User: An aspartate in one of the target's loops has a pair of binder arginines against it. The target is orotidine 5'-phosphate decarboxylase from Euryarchaeota, and the binder is a 77-residue minibinder.

Target sequence: MRSRRVDVMDVMNRLILAMDLMNRDDALRVTGEVREYIDTVKIGYPLVLSEGMDIIAEFRKRFGCRIIADFKVADIPETNEKICRATFKAGADAIIVHGFRGADSVRACLNVAEEMGREVFLLTEMSHPGAEMFIQGAADEIARMGVDLGVKNYVGPSTRPERLSRLREIIGQDSFLISPGVGAQGGDPGETLRFADAIIVGRSIYLADNPAAAAAGIIESIKDLLNP

Starting binder: MEREREEKKAEIRELIREVGKRPEAKPAADELKKEVEKMEDPARILRKARRMIREGLITFDEYQQFRQLLIELRALQ

The predicted pose of the binder on its target:
Amino acid sequence: MRSRRVDVMDVMNRLILAMDLMNRDDALRVTGEVREYIDTVKIGYPLVLSEGMDIIAEFRKRFGCRIIADFKVADIPETNEKICRATFKAGADAIIVHGFRGADSVRACLNVAEEMGREVFLLTEMSHPGAEMFIQGAADEIARMGVDLGVKNYVGPSTRPERLSRLREIIGQDSFLISPGVGAQGGDPGETLRFADAIIVGRSIYLADNPAAAAAGIIESIKDLLNP
Amino acid sequence: MEREREEKKAEIRELIREVGKRPEAKPAADELKKEVEKMEDPARILRKARRMIREGLITFDEYQQFRQLLIELRALQ
Repeated sequence: MRSRRVDVMDVMNRLILAMDLMNRDDALRVTGEVREYIDTVKIGYPLVLSEGMDIIAEFRKRFGCRIIADFKVADIPETNEKICRATFKAGADAIIVHGFRGADSVRACLNVAEEMGREVFLLTEMSHPGAEMFIQGAADEIARMGVDLGVKNYVGPSTRPERLSRLREIIGQDSFLISPGVGAQGGDPGETLRFADAIIVGRSIYLADNPAAAAAGIIESIKDLLNP
Repeated sequence: MEREREEKKAEIRELIREVGKRPEAKPAADELKKEVEKMEDPARILRKARRMIREGLITFDEYQQFRQLLIELRALQ
């Protein structure tokens, strides 16, 4: 598995499950119920801080899925190296890294990922209203920095199609782009998937009465919008 | 094993041919055909398919078939 992670980044059904439940048994149940629809799960601090880092290895062993550790790593180079190394050792296939700490901090993550045969996703901006205070103004420069560093995978916003289009323009056609924040109130999945390679969906799946039906419905919606 | 690999390659070629019947997709399909004939870099093939679905040049079902066939081909190595 580790030797094949660099060949190509792809995501089944262009859908990533964001698993932010804080209880192990609930997280495992929901993920198992939707496993036939997804092969990639994003796990962040809500689950890891609640249940420990071993949950990552358990997800990989139980479901055979690719794990993106959404830790938004944002420290100095030496600390970023340690965080990335520990996260990949725990079994994550990829880690999300904040770009605003600058090139040396991002390069530290890229170096560890290269050494261990894993992936980095560069986060250039965030979708919540508070992002406009500081991060938004630097987003294009962060994206350009990523290109200069050789970053291949990016996380972009879904609620602003013009920002997603701009990000795609900067990173090029071959870079892998995923977009969070898609949901009932969020952006148009069809519009998002014109620029992103996959969408990330959380609450609409894991809080649904029937998570499998919710995931299937999202996939059918994507299919209808892309196959007119 | 070698026979199975050739069968999977043939399935990929057929999918590309069907995509190329649409005039708007033909230039991209022709480029993809060249990559598959070489069969040297599956990652390039998937990256081109990702671009094609974003641009509306292949359908969701065609992309999923392409992805699955390449996964199966790699497993037969």

How should I read the mutants?

Expert: The structures and every shift in binding come from computation, not measurement. That aspartate is Asp197, and the arginines are Arg50 and Arg54 on binder helix 3. Each mutant is built on and compared with the incumbent, the best design so far.

User: Arg50 lies against the target's Phe176 and Asp197 and hydrogen-bonds to the backbones of Met9 and Asp174. What does Arg50Ser do?

Expert: Computed binding goes down sharply, and no reliable bound structure emerges. Serine is probably too short to span those backbone groups, and it brings no positive charge to an acidic patch.

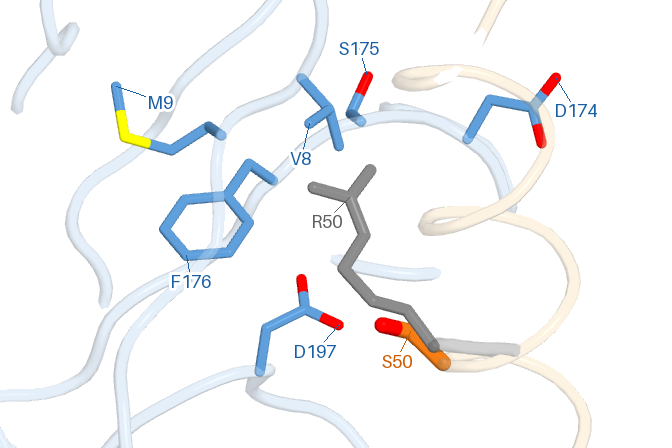
Arg50Ser overlaid on the earlier pose near Met9, Asp174, Phe176 and Asp197, with the old side chain gray, the new one orange and target residues blue. Each close-up shows one of several predicted models, with close polar atoms joined by dashes; the description keeps to bonds found in a majority of the models.

User: What about Arg51Leu, Ile53Val and Phe60Val together? Arg51 touches the target's Gln173 and Ile53 its Arg14. Phe60, on helix 4, rests against Asn13, Ile219, Ile222 and Lys223, and its backbone bonds to Asn227.

Expert: The trio sends computed binding far down, with no dependable placement. The smaller valines may leave gaps, but no single mutation can be blamed.

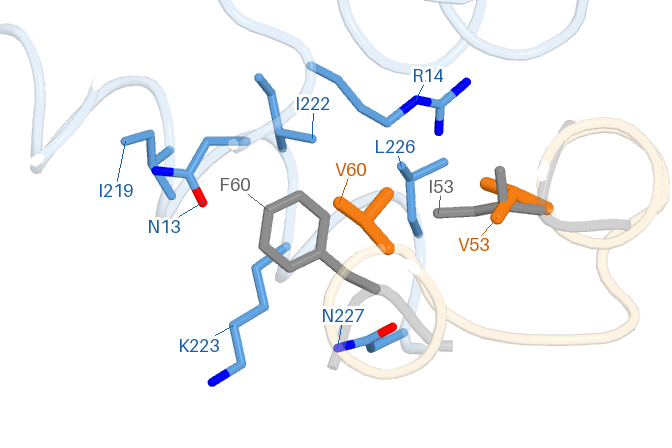
Phe60Val and Ile53Val overlaid on the earlier pose near Asn13, Arg14, Ile219 and Ile222.

User: Arg54 makes a salt bridge with the target's Asp197, hydrogen-bonds to Gln173 and lies along Arg194, Phe195 and the like-charged Arg168. How does Arg54Glu fare?

Expert: Computed binding goes down steeply, and the complex becomes uncertain. Glutamate might suit the target's arginines, but it would face Asp197 with the same charge and cannot donate the hydrogen bonds.

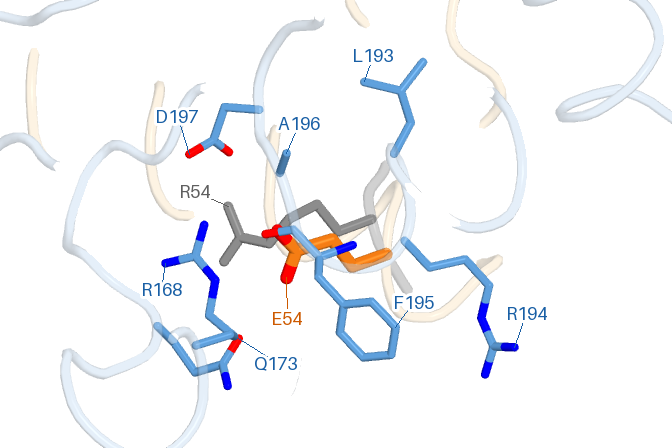
Arg54Glu overlaid on the earlier pose near Arg168, Gln173 and Asp197.

User: And Phe60Lys, where the ring meets the target's Ile219, Ile222 and Lys223?

Expert: Down goes computed binding, by a wide margin and without a credible pose. A charge is probably unwelcome against the isoleucines, especially beside another lysine.

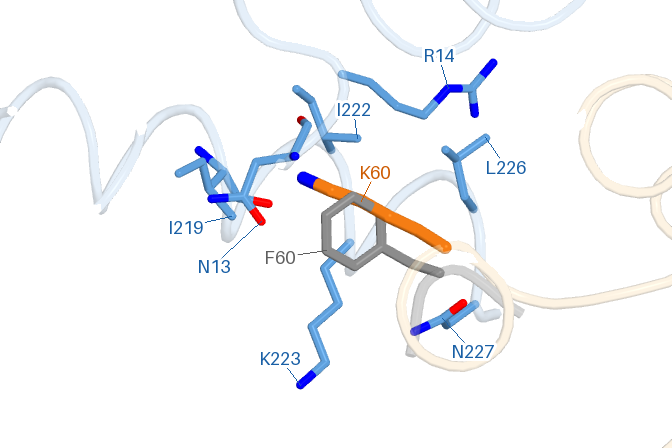
Phe60Lys overlaid on the earlier pose near Ile219, Ile222 and Lys223.

User: Arg51 touches the target's Gln173. What happens with Arg51Glu?

Expert: Computed binding goes a long way down, leaving the binder's position unclear. The old contact hardly explains that, though the new negative charge may repel the target's nearby Asp174.

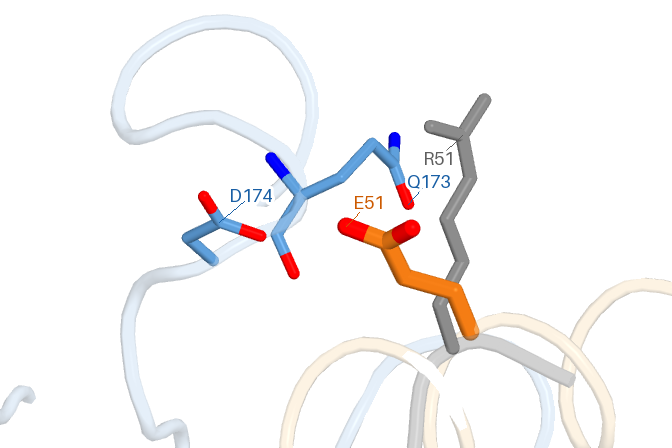
Arg51Glu overlaid on the earlier pose beside Gln173 and Asp174.

User: Gln64 on helix 4 hydrogen-bonds to the target's Asn13. What of Gln64Asn?

Expert: Computed binding goes up, and this mutant becomes the incumbent. Asn64 keeps the bond, while the binder's Ala43 loses touch with the target's Asp7. The contacts don't explain the gain, although a shorter amide may give up less freedom to make the same bond.

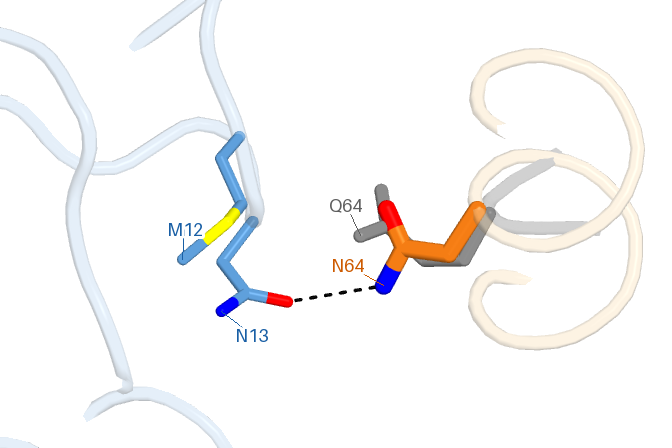
Gln64Asn beside Met12 and Asn13.

User: In this incumbent, Phe60 sits against the target's Asn13, Ile219, Ile222 and Lys223. How about Phe60Leu?

Expert: With leucine, computed binding goes up greatly, and the mutation is carried forward. Leu60 trades Ile219 for Arg14, keeps its other neighbours and makes a backbone-to-backbone hydrogen bond with Lys223. The binder's Gly56 gains a similar bond with Asn227, and Asn64 reaches the backbone of Asn13. Leucine may let the chains settle closer while still covering the nonpolar surface.

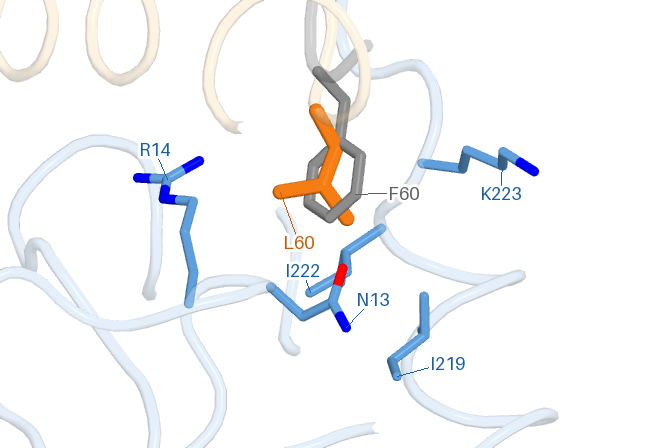
Phe60Leu among Asn13, Arg14, Ile219, Ile222 and Lys223.

User: Glu55, at the end of helix 3, bonds through its backbone to the target's Asn227. What does Glu55Lys do?

Expert: Computed binding holds about steady, so the incumbent stays. The bond survives, as expected for one that needs no side chain. Elsewhere the binder's Leu46 picks up the target's Val8, while its Asp61 loses a salt bridge with Lys223.

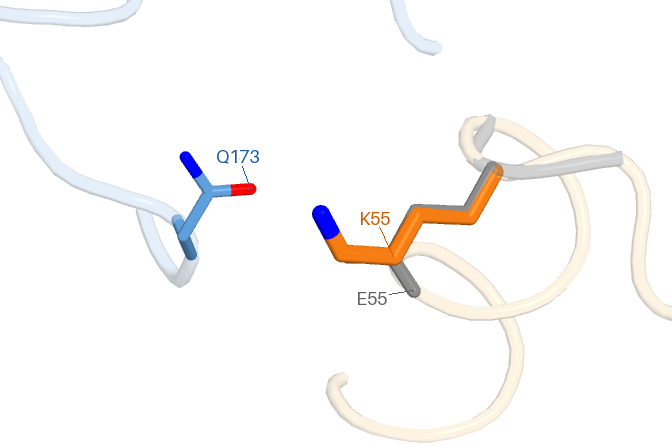
Glu55Lys with Gln173 drawn nearby.

User: Suppose Glu55Lys comes with Arg50Met and Leu60Phe. Glu55 has its bond to the target's Asn227, and Leu60 its seat by Ile222 and Lys223. Arg50 touches Phe176, bonds to Asp174's backbone and now forms a salt bridge with Asp197.

Expert: Computed binding goes down heavily, with no trustworthy complex. Methionine lacks arginine's charge and hydrogen-bond donors, and phenylalanine undoes an earlier gain. Both may contribute, but their shares can't be separated.

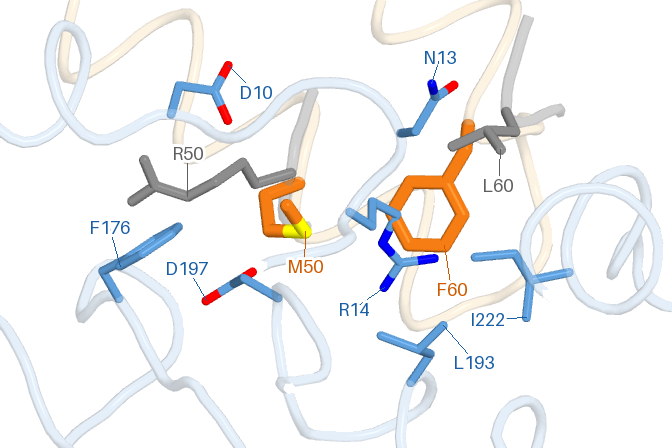
Arg50Met and Leu60Phe overlaid on the earlier pose near Arg14, Phe176, Asp197 and Ile222.

User: What about Arg54Tyr, Gly56Tyr and Arg74Lys? Arg54 holds the target's Gln173 and Asp197, and Gly56, in a loop, bonds to Asn227's backbone. Arg74 on helix 4 has no stable partner in the incumbent.

Expert: This combination takes computed binding far down, and the arrangement is unresolved. Losing the Asp197 salt bridge or crowding the glycine's loop could each account for it.

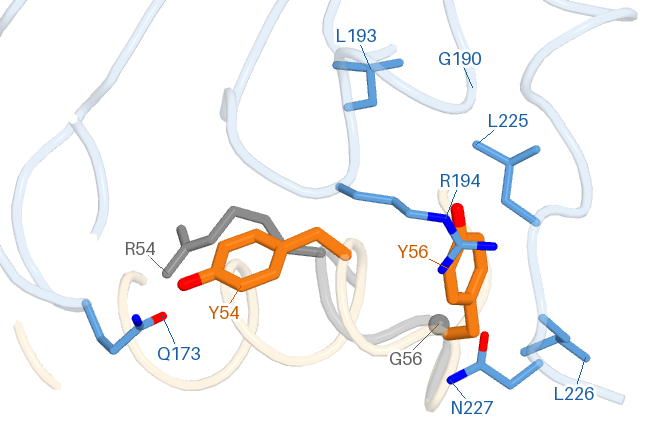
Arg54Tyr and Gly56Tyr overlaid on the earlier pose near Gln173, Arg194 and Asn227.

User: Arg22, in an earlier binder loop, leans on the target's Leu226. And Arg22Val?

Expert: Computed binding goes down, plainly though not drastically. Val22 makes no lasting contact, and the backbone bonds from the binder's Glu55 and Gly56 to Asn227, and from Leu60 to Lys223, disappear. The long arginine may help steady the target's C-terminal tail.

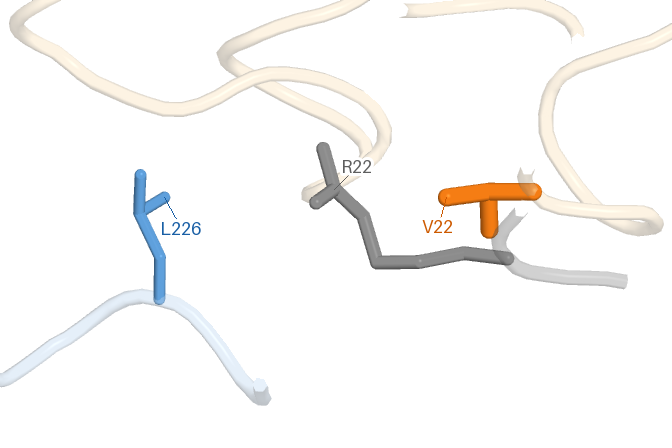
Arg22Val beside Leu226.

User: Then take Arg22Leu, Arg54Val and Gly56Phe. The old residues meet the target at Leu226, at Gln173 and Asp197, and at Asn227, respectively.

Expert: Together they push computed binding down sharply, and no convincing pose remains. Valine cannot replace Arg54's polar contacts, and the other mutations may disturb the hold on the tail. None is isolated here.

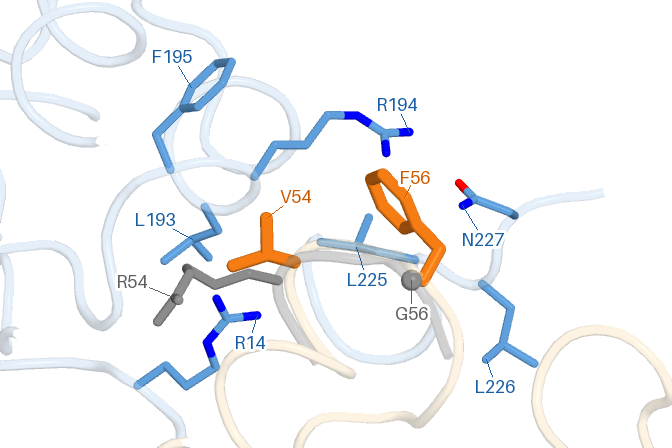
Arg54Val and Gly56Phe overlaid on the earlier pose near Arg194, Phe195 and Asn227.

User: How do Leu46Thr, Arg54Tyr and Arg67Leu fare? Leu46 on helix 3 touches the target's Asp10, and Arg54 pairs with Asp197. Arg67 on helix 4 lies along Asp10, Val11 and Met12, forming salt bridges with Asp10 and Asp39.

Expert: Again computed binding goes far down, with the binding mode in doubt. Removing positive partners from separate acidic patches is a plausible cause, but this mutant cannot establish what Arg67 or Leu46 contributes alone.

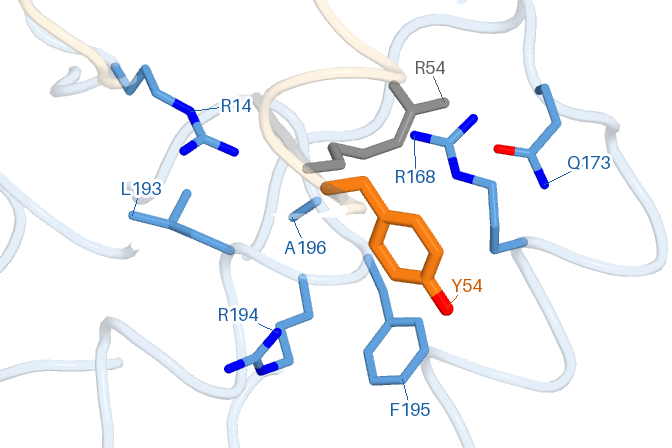
Arg54Tyr overlaid on the earlier pose near Arg168, Gln173, Arg194 and Phe195.

User: Back to Arg51, against the target's Gln173. What does Arg51Trp do?

Expert: Computed binding is essentially unchanged, and the incumbent remains. Trp51 still touches Gln173; the binder's Leu46 gains Val8, and Leu60 loses its backbone bond with Lys223. Positive charge therefore seems optional here, and glutamate's problem was more likely its negative charge.

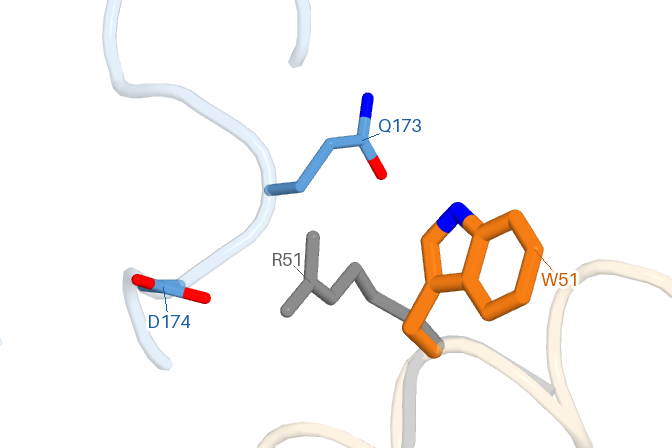
Arg51Trp beside Gln173 and Asp174.

User: And Arg54Leu alone, where arginine lies along the target's Arg168, Arg194 and Phe195 and bonds to Gln173 and Asp197?

Expert: Computed binding goes down severely, without a reliable fit. Leucine removes any repulsion from Arg168 and offers nonpolar surface, yet that appears insufficient. As with glutamate, the missing salt bridge and hydrogen bonds are the likely cause.

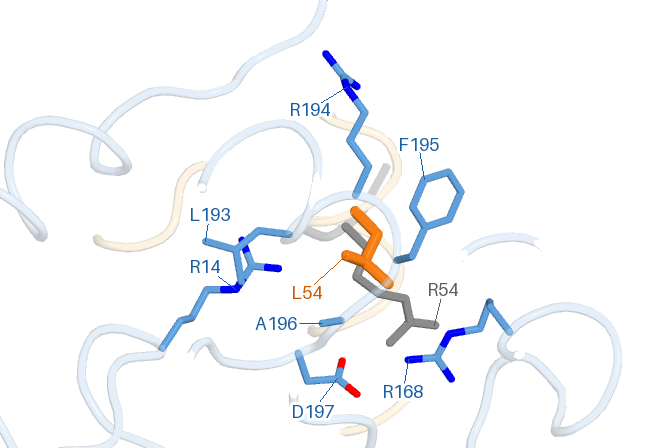
Arg54Leu overlaid on the earlier pose near Arg168, Phe195 and Asp197.

User: What about Ala28Ser, Ala49Val and Glu55Lys? The alanines, on helices 2 and 3, have no regular contact with the target, and Glu55 has its backbone bond to Asn227.

Expert: Computed binding goes up, and this mutant replaces the incumbent. Ser28 and Val49 stay clear of the target, and Lys55 keeps the bond. The binder's Tyr63 gains a hydrogen bond to Val11's backbone, and Asn64 nestles against Asn13. Glu55Lys was neutral alone, so the other mutations may subtly adjust the helices, but the contacts don't show which matters.

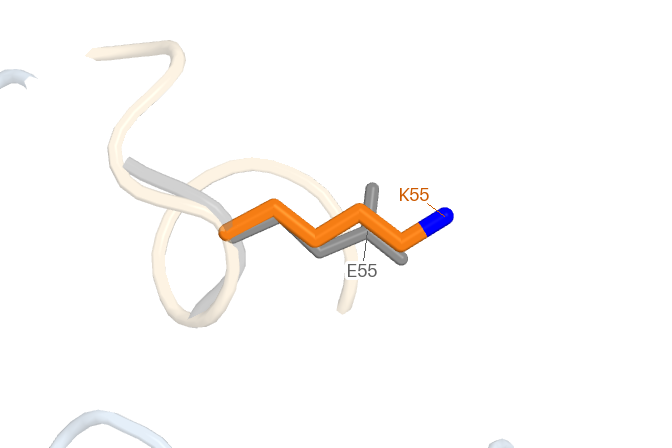
Glu55Lys, with no target residue close enough to draw.

User: Which design comes out best overall?

Expert: That one, carrying Ala28Ser, Ala49Val, Glu55Lys, Phe60Leu and Gln64Asn. Its computed binding is far above the start's, and its interface is predicted with confidence.

Final binder: MEREREEKKAEIRELIREVGKRPEAKPSADELKKEVEKMEDPARILRKVRRMIRKGLITLDEYNQFRQLLIELRALQ

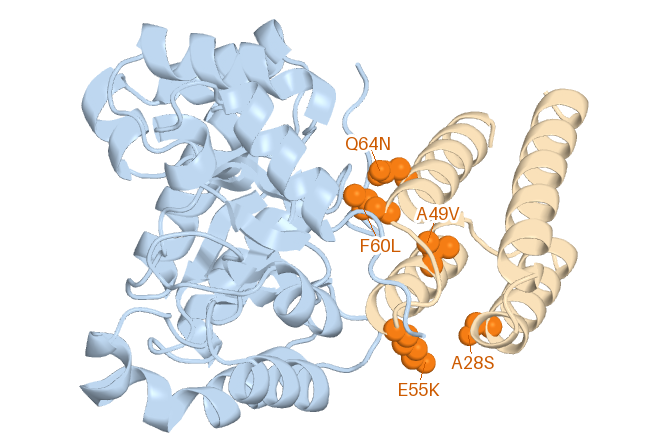
The whole final complex, with the target pale blue, the binder pale orange and side chains that differ from the start as orange spheres.

User: So what does this target want from a binder?

Expert: The predictions favor arginines at binder positions 50 and 54, whose reach, charge and hydrogen-bond donors suit the target's Asp197 and the backbone around Gln173 and Asp174. At position 60 they favor leucine against Ile222 and Lys223, and at 64 a short amide for Asn13. Arginine at 22 appears to support the hold on the target's tail. Gly56 by Asn227 and Arg67 by Asp39 are sensible to keep, though neither is tested alone.

Position 55 accepts either charge, and 51 accepts arginine or tryptophan. The predictions argue against acid at 51 or 54, lysine at 60, valine at 22, and trading the arginines at Asp197 for small or nonpolar side chains.